# Fitting a nanobody to a GNAT family acetyltransferase

This site on a GNAT family acetyltransferase from Armatimonadota mixes nonpolar side chains and exposed backbone with arginines and acidic residues. The chemical problem for a nanobody was to cover the nonpolar surface, find partners for the backbone groups and accommodate the nearby charges, all at once. Every structure and outcome described here came from a model's prediction, and none from an experiment.

Target sequence: MEGMKCARLLIRRWSDSDDVGALTELLHRAYRKHLEANLNFVAATQPPEHTSRRIARGACWIAEREQGIVGTAMLEGPGDDDPNDPPLYRDPSVCVLSQFAVEPRMQGTGIGKALLAKVESEAIRLGAATLALDTSEKATDLIRMYERWGFRFVAFHQWGGNVNYRSVVMSKSLVPPLQE

Starting nanobody: QVQLVESGGGLVQAGGSLRLSCAVSGRTLPGSALGWFRQAPGKEREFVATIIWGDGSTLYADSVKGRFTISRDTAKNMVFLQMNSLKIEDTALYYCAVDRFPREGTYSLPSAYNYWGQGTQVTVSS

Computed backbone of the complex, before any changes:
């Protein structure tokens, strides 16, 4: 889990002056391999307007280098009792990590770990008890990565619409374990 | 999606009292900020009061301290503004707003709030 030290890296909250087109292209590049594996993650093809709507609903963090945005992670709050959401997402103490991406050529350099640490810290500050996420059951490298970060399997979930994969829902407790 | 519906506005004489209510649809985090803002004709929207959903801590504009009280009922998913000792200059359209993911230090800034109600009119007469 110890990553190499990153070159000068800034992790900050998204602002309205940031380039949503650039962020959307980063998402497309980071998710292209899943599209090539016939997994239709929204992040692989979403238009910039979709990216803007996601940012507006939650909190978006970016990782930035001199050349621009090299990573992102979004923190979203509990759903509105939508029956299509996983039951876990309807719990008011749960925040959801979404649209996590790192520039492909810069993966494995500690950017992802830094983004996840920032998102976890922010969820704790906002009073969440649980950080959750979902991903494709077929994205086994992602699932193993999240397990190393301390997430555990909760349930399978099938999103509606045209999603062509079954998802796994995973979560991590943000509350210190009880001592016995 | 968060939706907000204000109620309780109306006409009231100076020195009187009025209680505004805001029904919040959707879920809020303990750290979320819920606020009241107001806008008089020809003026910018201004901060009135904010409450942090979970711990109930509050912040008030100087012009309303001691006269207005913000509160919330987490079981009913509601926010309230009790307005006492009303003055003519309190006349405005009052908005309820939510910032689900507040940045520290931004609680009084209208631009930090992403969800807004339609507003309820308060008119204070002499």
């Amino acid at each position: 889990m110890e990553g190499m030290k990153c070159a000068r890296l800034l992790i900050r909250r998204w602002s309205d002056s940031d380039d949503v087109g650039a962020l959307t292209e980063l998402l497309h590049r980071a998710y292209r391999k899943h599209l090539e594996a016939n997994l239709n993650f929204v992040a692989a093809t979403q238009p910039p307007e979709h990216t803007s709507r996601r940012i507006a609903r939650g909190a978006c963090w970016i990782a930035e280098r001199e050349q621009g945005i090299v990573g992102t992670a979004m923190l979203e709050g509990p759903g509105d009792d939508d029956p299509n959401d996983p039951p876990l997402y309807r719990d008011p103490s749960v925040c959801v990590l979404s649209q996590f991406a790192v520039e492909p050529r810069m993966q494995g350099t500690g950017i992802g770990k830094a983004l996840l640490a920032k998102v976890e810290s922010e969820a704790i500050r906002l009073g969440a008890a649980t950080l959750a996420l979902d991903t494709s059951e077929k994205a086994t490298d992602l699932i193993r990565m999240y397990e190393r970060w301390g997430f555990r399997f909760v349930a399978f979930h099938q999103w509606g619409g045209n999603v062509n994969y079954r998802s796994v829902v995973m979560s991590k407790s943000l509350v210190p374990p009880l001592q016995e | 999606q968060v939706q907000l519906v204000e109620s309780g506005g109306g006409l009231v004489q100076a020195g009187g009292s009025l209680r505004l209510s805001c029904a919040v649809s959707g879920r809020t985090l303990p750290g979320s900020a819920l606020g009241w803002f107001r806008q008089a004709p020809g003026k910018e929207r201004e901060f009135v009061a904010t409450i942090i959903w979970g711990d109930g801590s509050t912040l008030y504009a100087d012009s309303v301290k001691g006269r207005f009280t913000i509160s919330r009922d987490t079981a009913k998913n509601m926010v309230f503004l009790q307005m006492n000792s009303l003055k003519i200059e309190d006349t405005a359209l009052y908005y309820c707003a939510v910032d689900r993911f507040p940045r520290e230090g931004t609680y009084s800034l209208p631009s930090a709030y992403n969800y807004w109600g339609q507003g309820t009119q308060v008119t204070v007469s002499s």

Residues are numbered sequentially along each chain, not by an antibody scheme. Every mutation was made in the nanobody, and each mutant was compared with the baseline, the best design up to that point.

## 1. F101L

F101, in CDR3, lay against target G58, A59, L75, E76, G77 and L126, and its backbone hydrogen-bonded to target R13. The mutant ranked far lower, and the model could not place it reliably. Leucine kept the nonpolar character but probably could not cover the same surface as a broad, flat ring.

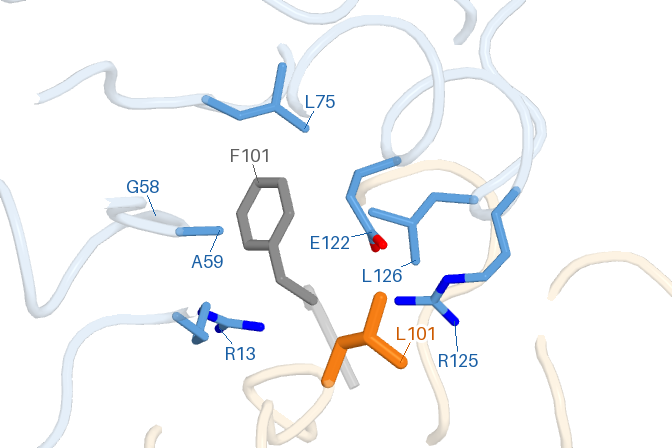
F101L laid onto the baseline pose near target R13, A59, L75 and L126, with the old side chain gray, the new one orange and target residues blue. Dashes in these pictures mark polar contacts in a single prediction; a bond that most other predictions lack is treated as absent in the text.

## 2. R100F and R103I

In CDR3, R100 hydrogen-bonded to the backbone of target P78. R103 rested against target R13, a like charge, and hydrogen-bonded to the backbone of target W14. The calculation disfavored the pair.

F100 only grazed target L126, I103 stayed against R13, and nanobody R27 lost its salt bridge to target D81. Neither new side chain could donate a hydrogen bond, a plausible cost, though the two effects were not separated.

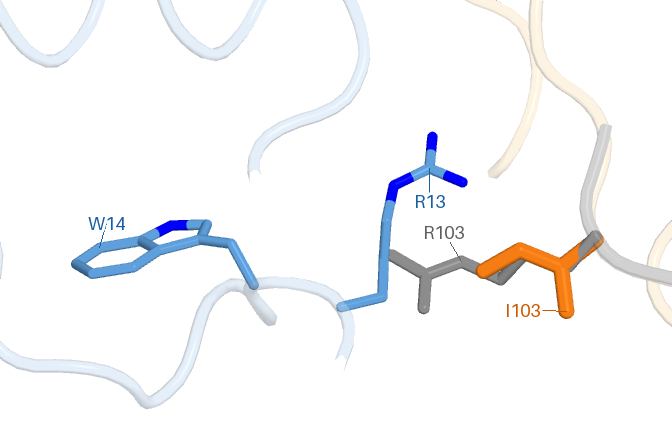
R103I beside target R13 and W14.

## 3. P30L

P30, in CDR1, sat against target G127. By the model, the leucine mutant was far less likely to bind, and no dependable pose emerged. Proline restricts the backbone, so it may have been holding the loop in shape for its neighbors.

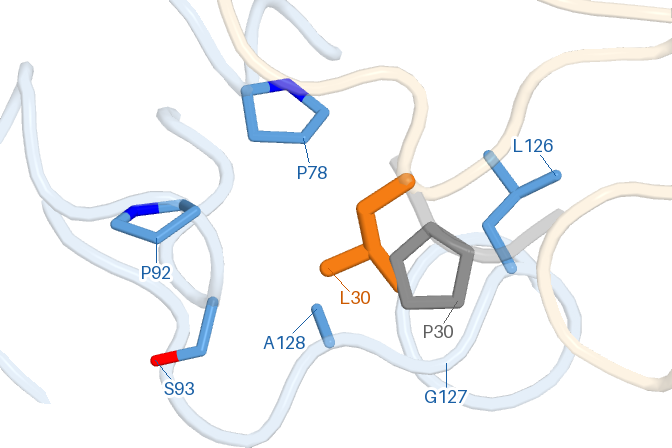
P30L with target P78, P92, L126 and G127.

## 4. G31Y and F101N

G31, in CDR1, made a backbone-to-backbone hydrogen bond with target L126, which the F101 ring also touched. This double mutant ranked far lower and had no trustworthy pose. Tyrosine may have crowded the close backbone approach, while asparagine offered a small polar group in place of the ring. Either could have been enough.

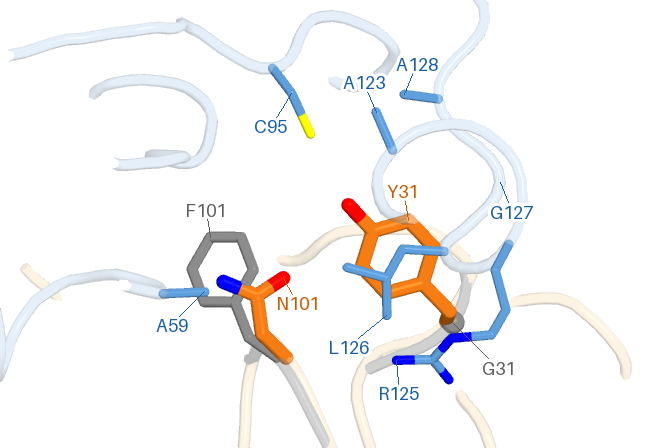
G31Y and F101N laid onto the baseline pose near target A59, C95, R125 and L126.

## 5. F101D

Aspartate replaced the ring that spanned target A59, L75 and L126. The calculation strongly disfavored it and left the binding mode uncertain. Besides losing the ring's surface, the mutant presumably would have had to shield a charge from water against a largely nonpolar patch.

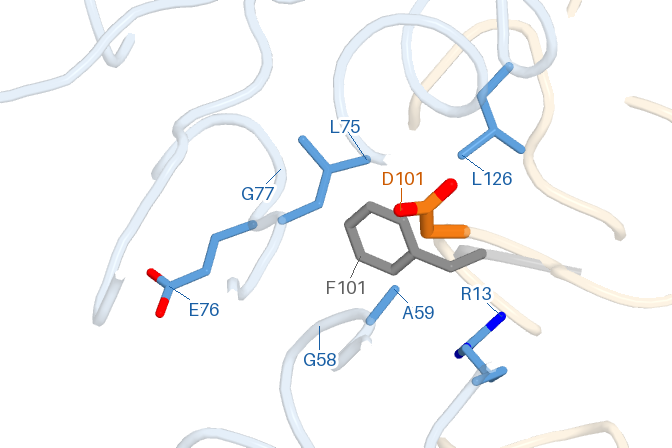
F101D laid onto the baseline pose among target R13, A59, L75, E76 and L126.

## 6. F101I

Isoleucine took over the same position, facing target G58, A59 and L75. The result ranked far below the baseline, without a reliable placement. As with leucine, hydrophobicity was not enough, which suggested that the ring's size and shape mattered.

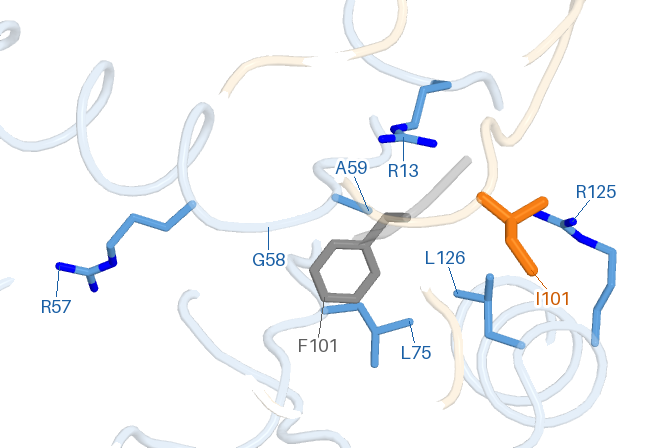
F101I laid onto the baseline pose near target G58, A59, L75 and L126.

## 7. F101T and N114L

Threonine replaced the F101 ring, and leucine replaced N114, a CDR3 residue that only brushed target A56. The model judged this mutant much less likely to bind and did not settle on a pose. Given the earlier single mutants, losing the ring was a sufficient likely cause, so little could be learned about L114.

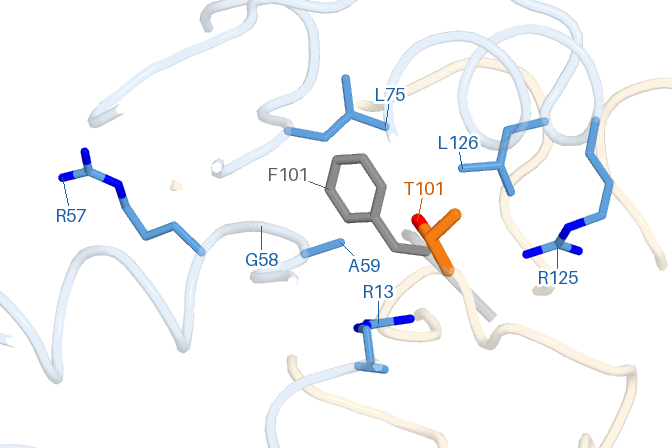
F101T laid onto the baseline pose near target R13, A59, L75 and L126.

## 8. T28V and N114Y

Both residues were marginal to the interface: T28, in CDR1, skimmed target P92, and N114 skimmed target A56. The mutant ranked higher and became the baseline, with both mutations carried forward.

V28 made no lasting contact, whereas Y114 lay against target A56 and R57. An aromatic ring suits an alanine methyl group and the long side chain of arginine. That made Y114 the likelier source of the gain, although it was never tested alone.

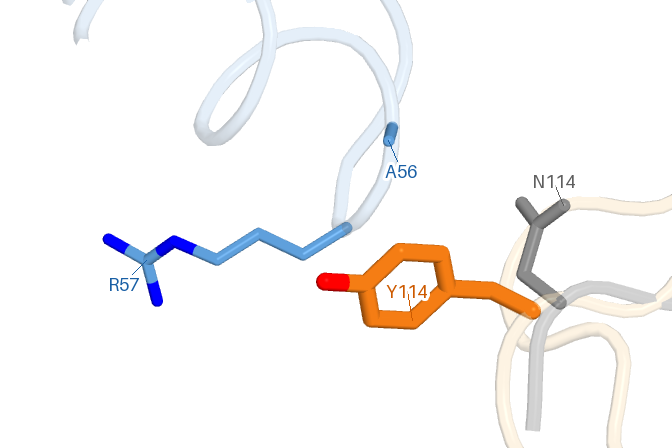
N114Y beside target A56 and R57.

## 9. L29W

L29, in CDR1, touched a nonpolar patch formed by target P78, C95 and L126. On this baseline, tryptophan was heavily disfavored by the calculation.

W29 kept those partners and added target G77, but nanobody R27 came away from P78. The larger ring may have displaced its neighbor, though that small change hardly explained so large a drop.

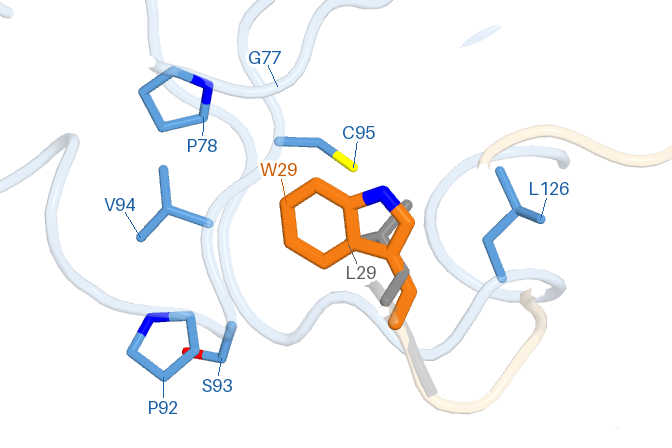
L29W among target G77, P78, C95 and L126.

## 10. R27Q and G31V

R27, in CDR1, lay along target P78, R90 and P92, formed a salt bridge with D81 and hydrogen-bonded to the R90 backbone. G31 supplied the backbone bond to target L126. Changing both made binding far less likely, by the model, and left no credible pose. Glutamine lacked arginine's charge and reach, and valine added a branch where there had been no side chain. Their separate costs were unknown.

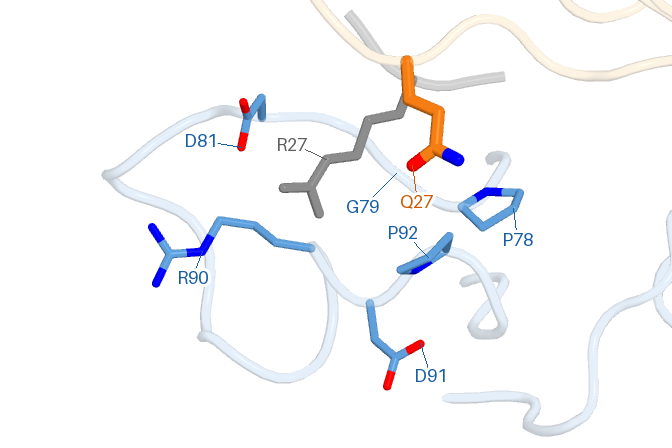
R27Q near target P78, D81, R90 and P92.

## 11. R103E

R103 held its positive charge close to target R13 while bonding to the target W14 backbone. The calculation favored the charge reversal, and E103 joined the baseline.

Glutamate still rested on R13 but no longer bonded to W14. Elsewhere, nanobody E104 gained contact with target R125, and R27 stopped leaning on target R90. No salt bridge to R13 appeared, so relief of repulsion was a reasonable explanation. Isoleucine had also removed that charge in mutant 2, but R100F may have masked any benefit.

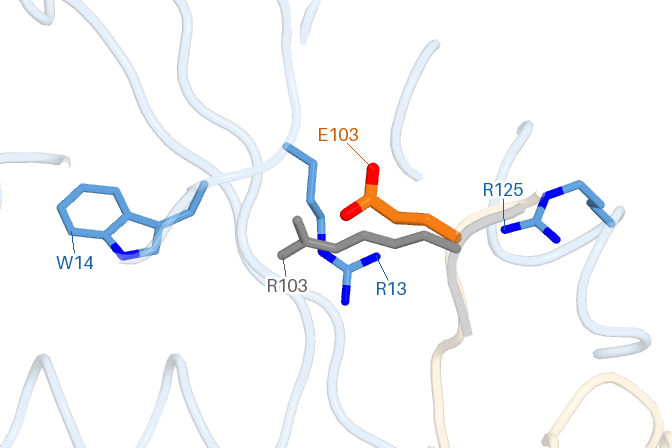
R103E with target R13, W14 and R125.

## 12. G31D

This mutation changed only the glycine whose backbone bonded to target L126. The mutant ranked much lower, and its position on the target was unresolved. Glycine permits close approaches and backbone angles that other residues resist, and either could have been needed here. The added charge may also have been unwelcome.

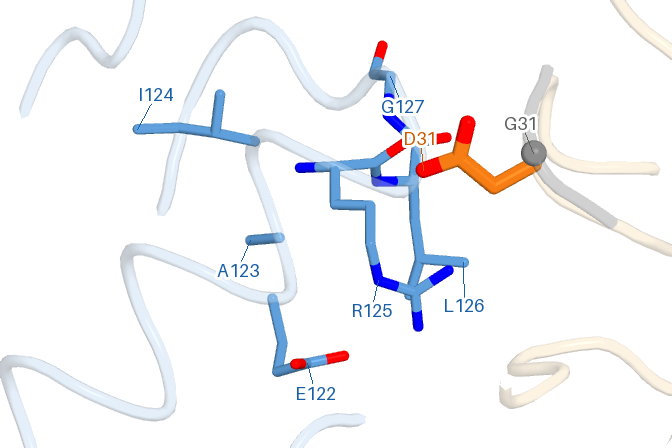
G31D laid onto the baseline pose near target E122, R125, L126 and G127.

## 13. F101G

Glycine removed the whole side chain that covered target A59, L75 and L126. Binding became much less likely, by the model, with no convincing pose. Glycine could in principle still make the backbone bond to target R13, so the missing ring, perhaps with a looser loop, was the probable cause.

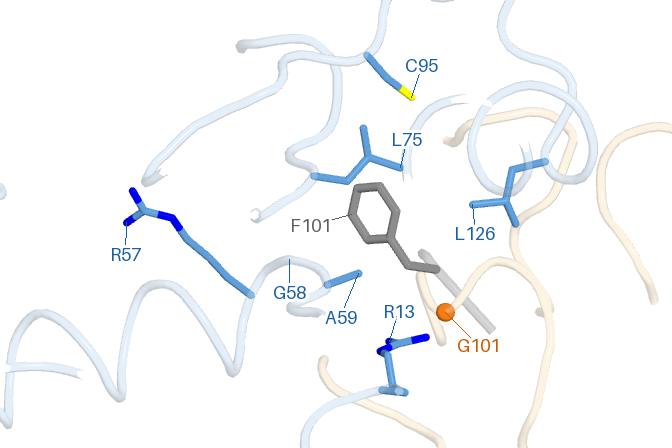
F101G laid onto the baseline pose near target R13, A59, L75 and L126.

## 14. L29W

L29 still touched target P78, C95 and L126, and tryptophan was tried again, now with E103 present. The mutant ranked higher, and W29 was carried forward.

The ring kept leucine's partners, reached target G77, S93, V94 and A128, and hydrogen-bonded to the G77 backbone. Meanwhile, nanobody R27 lost its salt bridge to target D81, P102 came off target L126, and E104 came off target R125. Broader coverage and a satisfied indole NH probably outweighed those losses.

Only R103E distinguished this sequence from mutant 9, and the contacts did not explain the reversal. A subtle shift in pose or variability in the prediction could have been responsible.

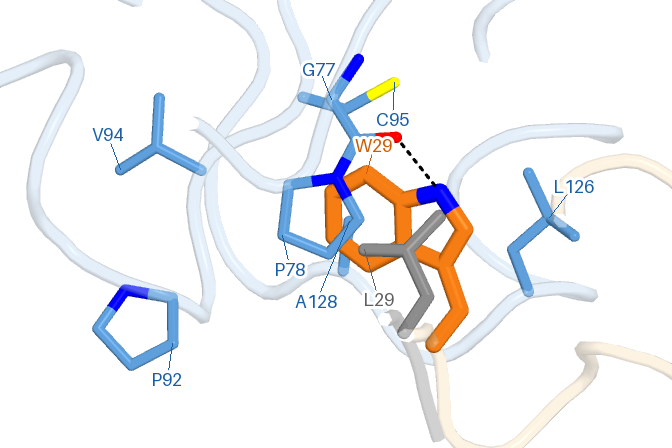
L29W among target G77, P78, V94, C95, L126 and A128.

## 15. W29F and G31S

W29 spread across the patch around target C95 and bonded to the G77 backbone, while G31 bonded to target L126. The pair was strongly disfavored by the calculation, which found no reliable pose. Phenylalanine lacked the indole NH, but the smaller leucine had been tolerated without one. Serine was therefore the stronger suspect, in keeping with the other replacements of G31, although it was not isolated.

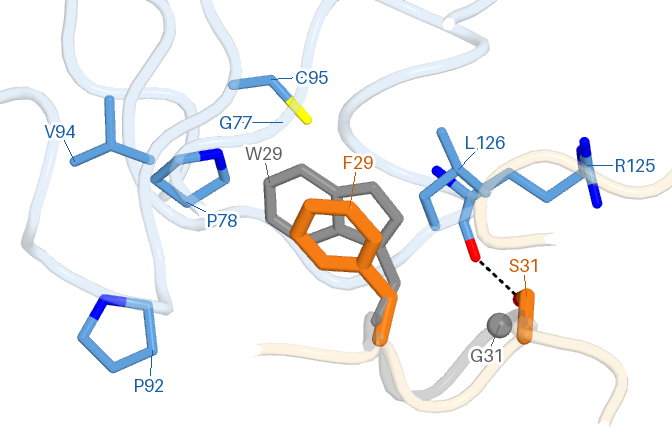
W29F and G31S near target G77, P78, C95, R125 and L126.

## 16. P102E

P102, next to the F101 ring in CDR3, hydrogen-bonded through its backbone to target R125. The glutamate mutant ranked far lower and could not be placed with confidence. Although an acid might seem to suit a nearby arginine, proline was probably shaping the turn that presented both this backbone bond and F101.

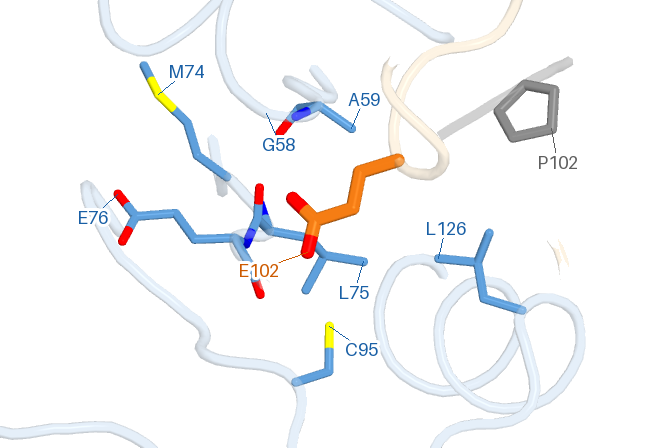
P102E laid onto the baseline pose near target A59, L75, E76 and L126.

## The best design

Mutant 14 was the best overall, carrying T28V, L29W, R103E and N114Y. It ranked far higher than the starting nanobody, and its predicted interface was confident.

Final nanobody: QVQLVESGGGLVQAGGSLRLSCAVSGRVWPGSALGWFRQAPGKEREFVATIIWGDGSTLYADSVKGRFTISRDTAKNMVFLQMNSLKIEDTALYYCAVDRFPEEGTYSLPSAYYYWGQGTQVTVSS

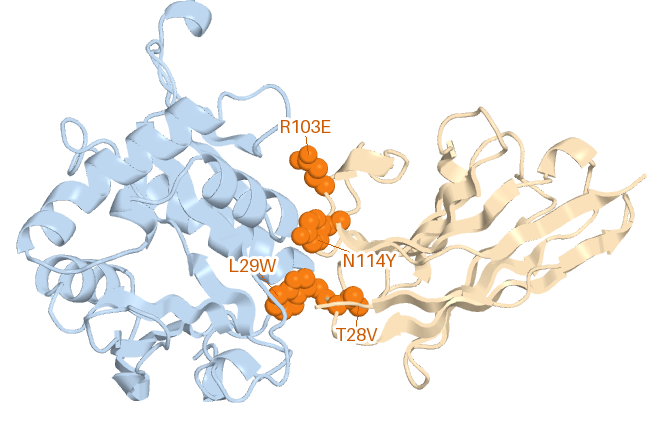
The final complex, with the target pale blue, the nanobody pale orange and the side chains that differ from the start as orange spheres.

## What this target wants from a binder

The predictions favored nonpolar side chains on either side of target L126. Nanobody position 101 needed phenylalanine over target A59 and L75, and every smaller, nonaromatic replacement tried was strongly disfavored. Position 29 accepted leucine against target P78 and C95. Tryptophan, with its bond to the G77 backbone, did better there, but only in the background containing E103.

The calculation also favored keeping P30, G31 and P102, which probably shaped the loops for close contact with target R125 to G127. Nanobody R27 and R100 donated hydrogen bonds to the target backbone around P78 and appeared worth keeping, though each was changed only alongside another mutation.

Toward the edges, the model preferred glutamate to arginine at 103, beside target R13. It also favored tyrosine at 114, against target A56 and R57, when paired with V28. The changes to avoid, by these predictions, were shrinking the ring at 101, adding a side chain at 31, replacing either proline, and setting a positive charge against target R13.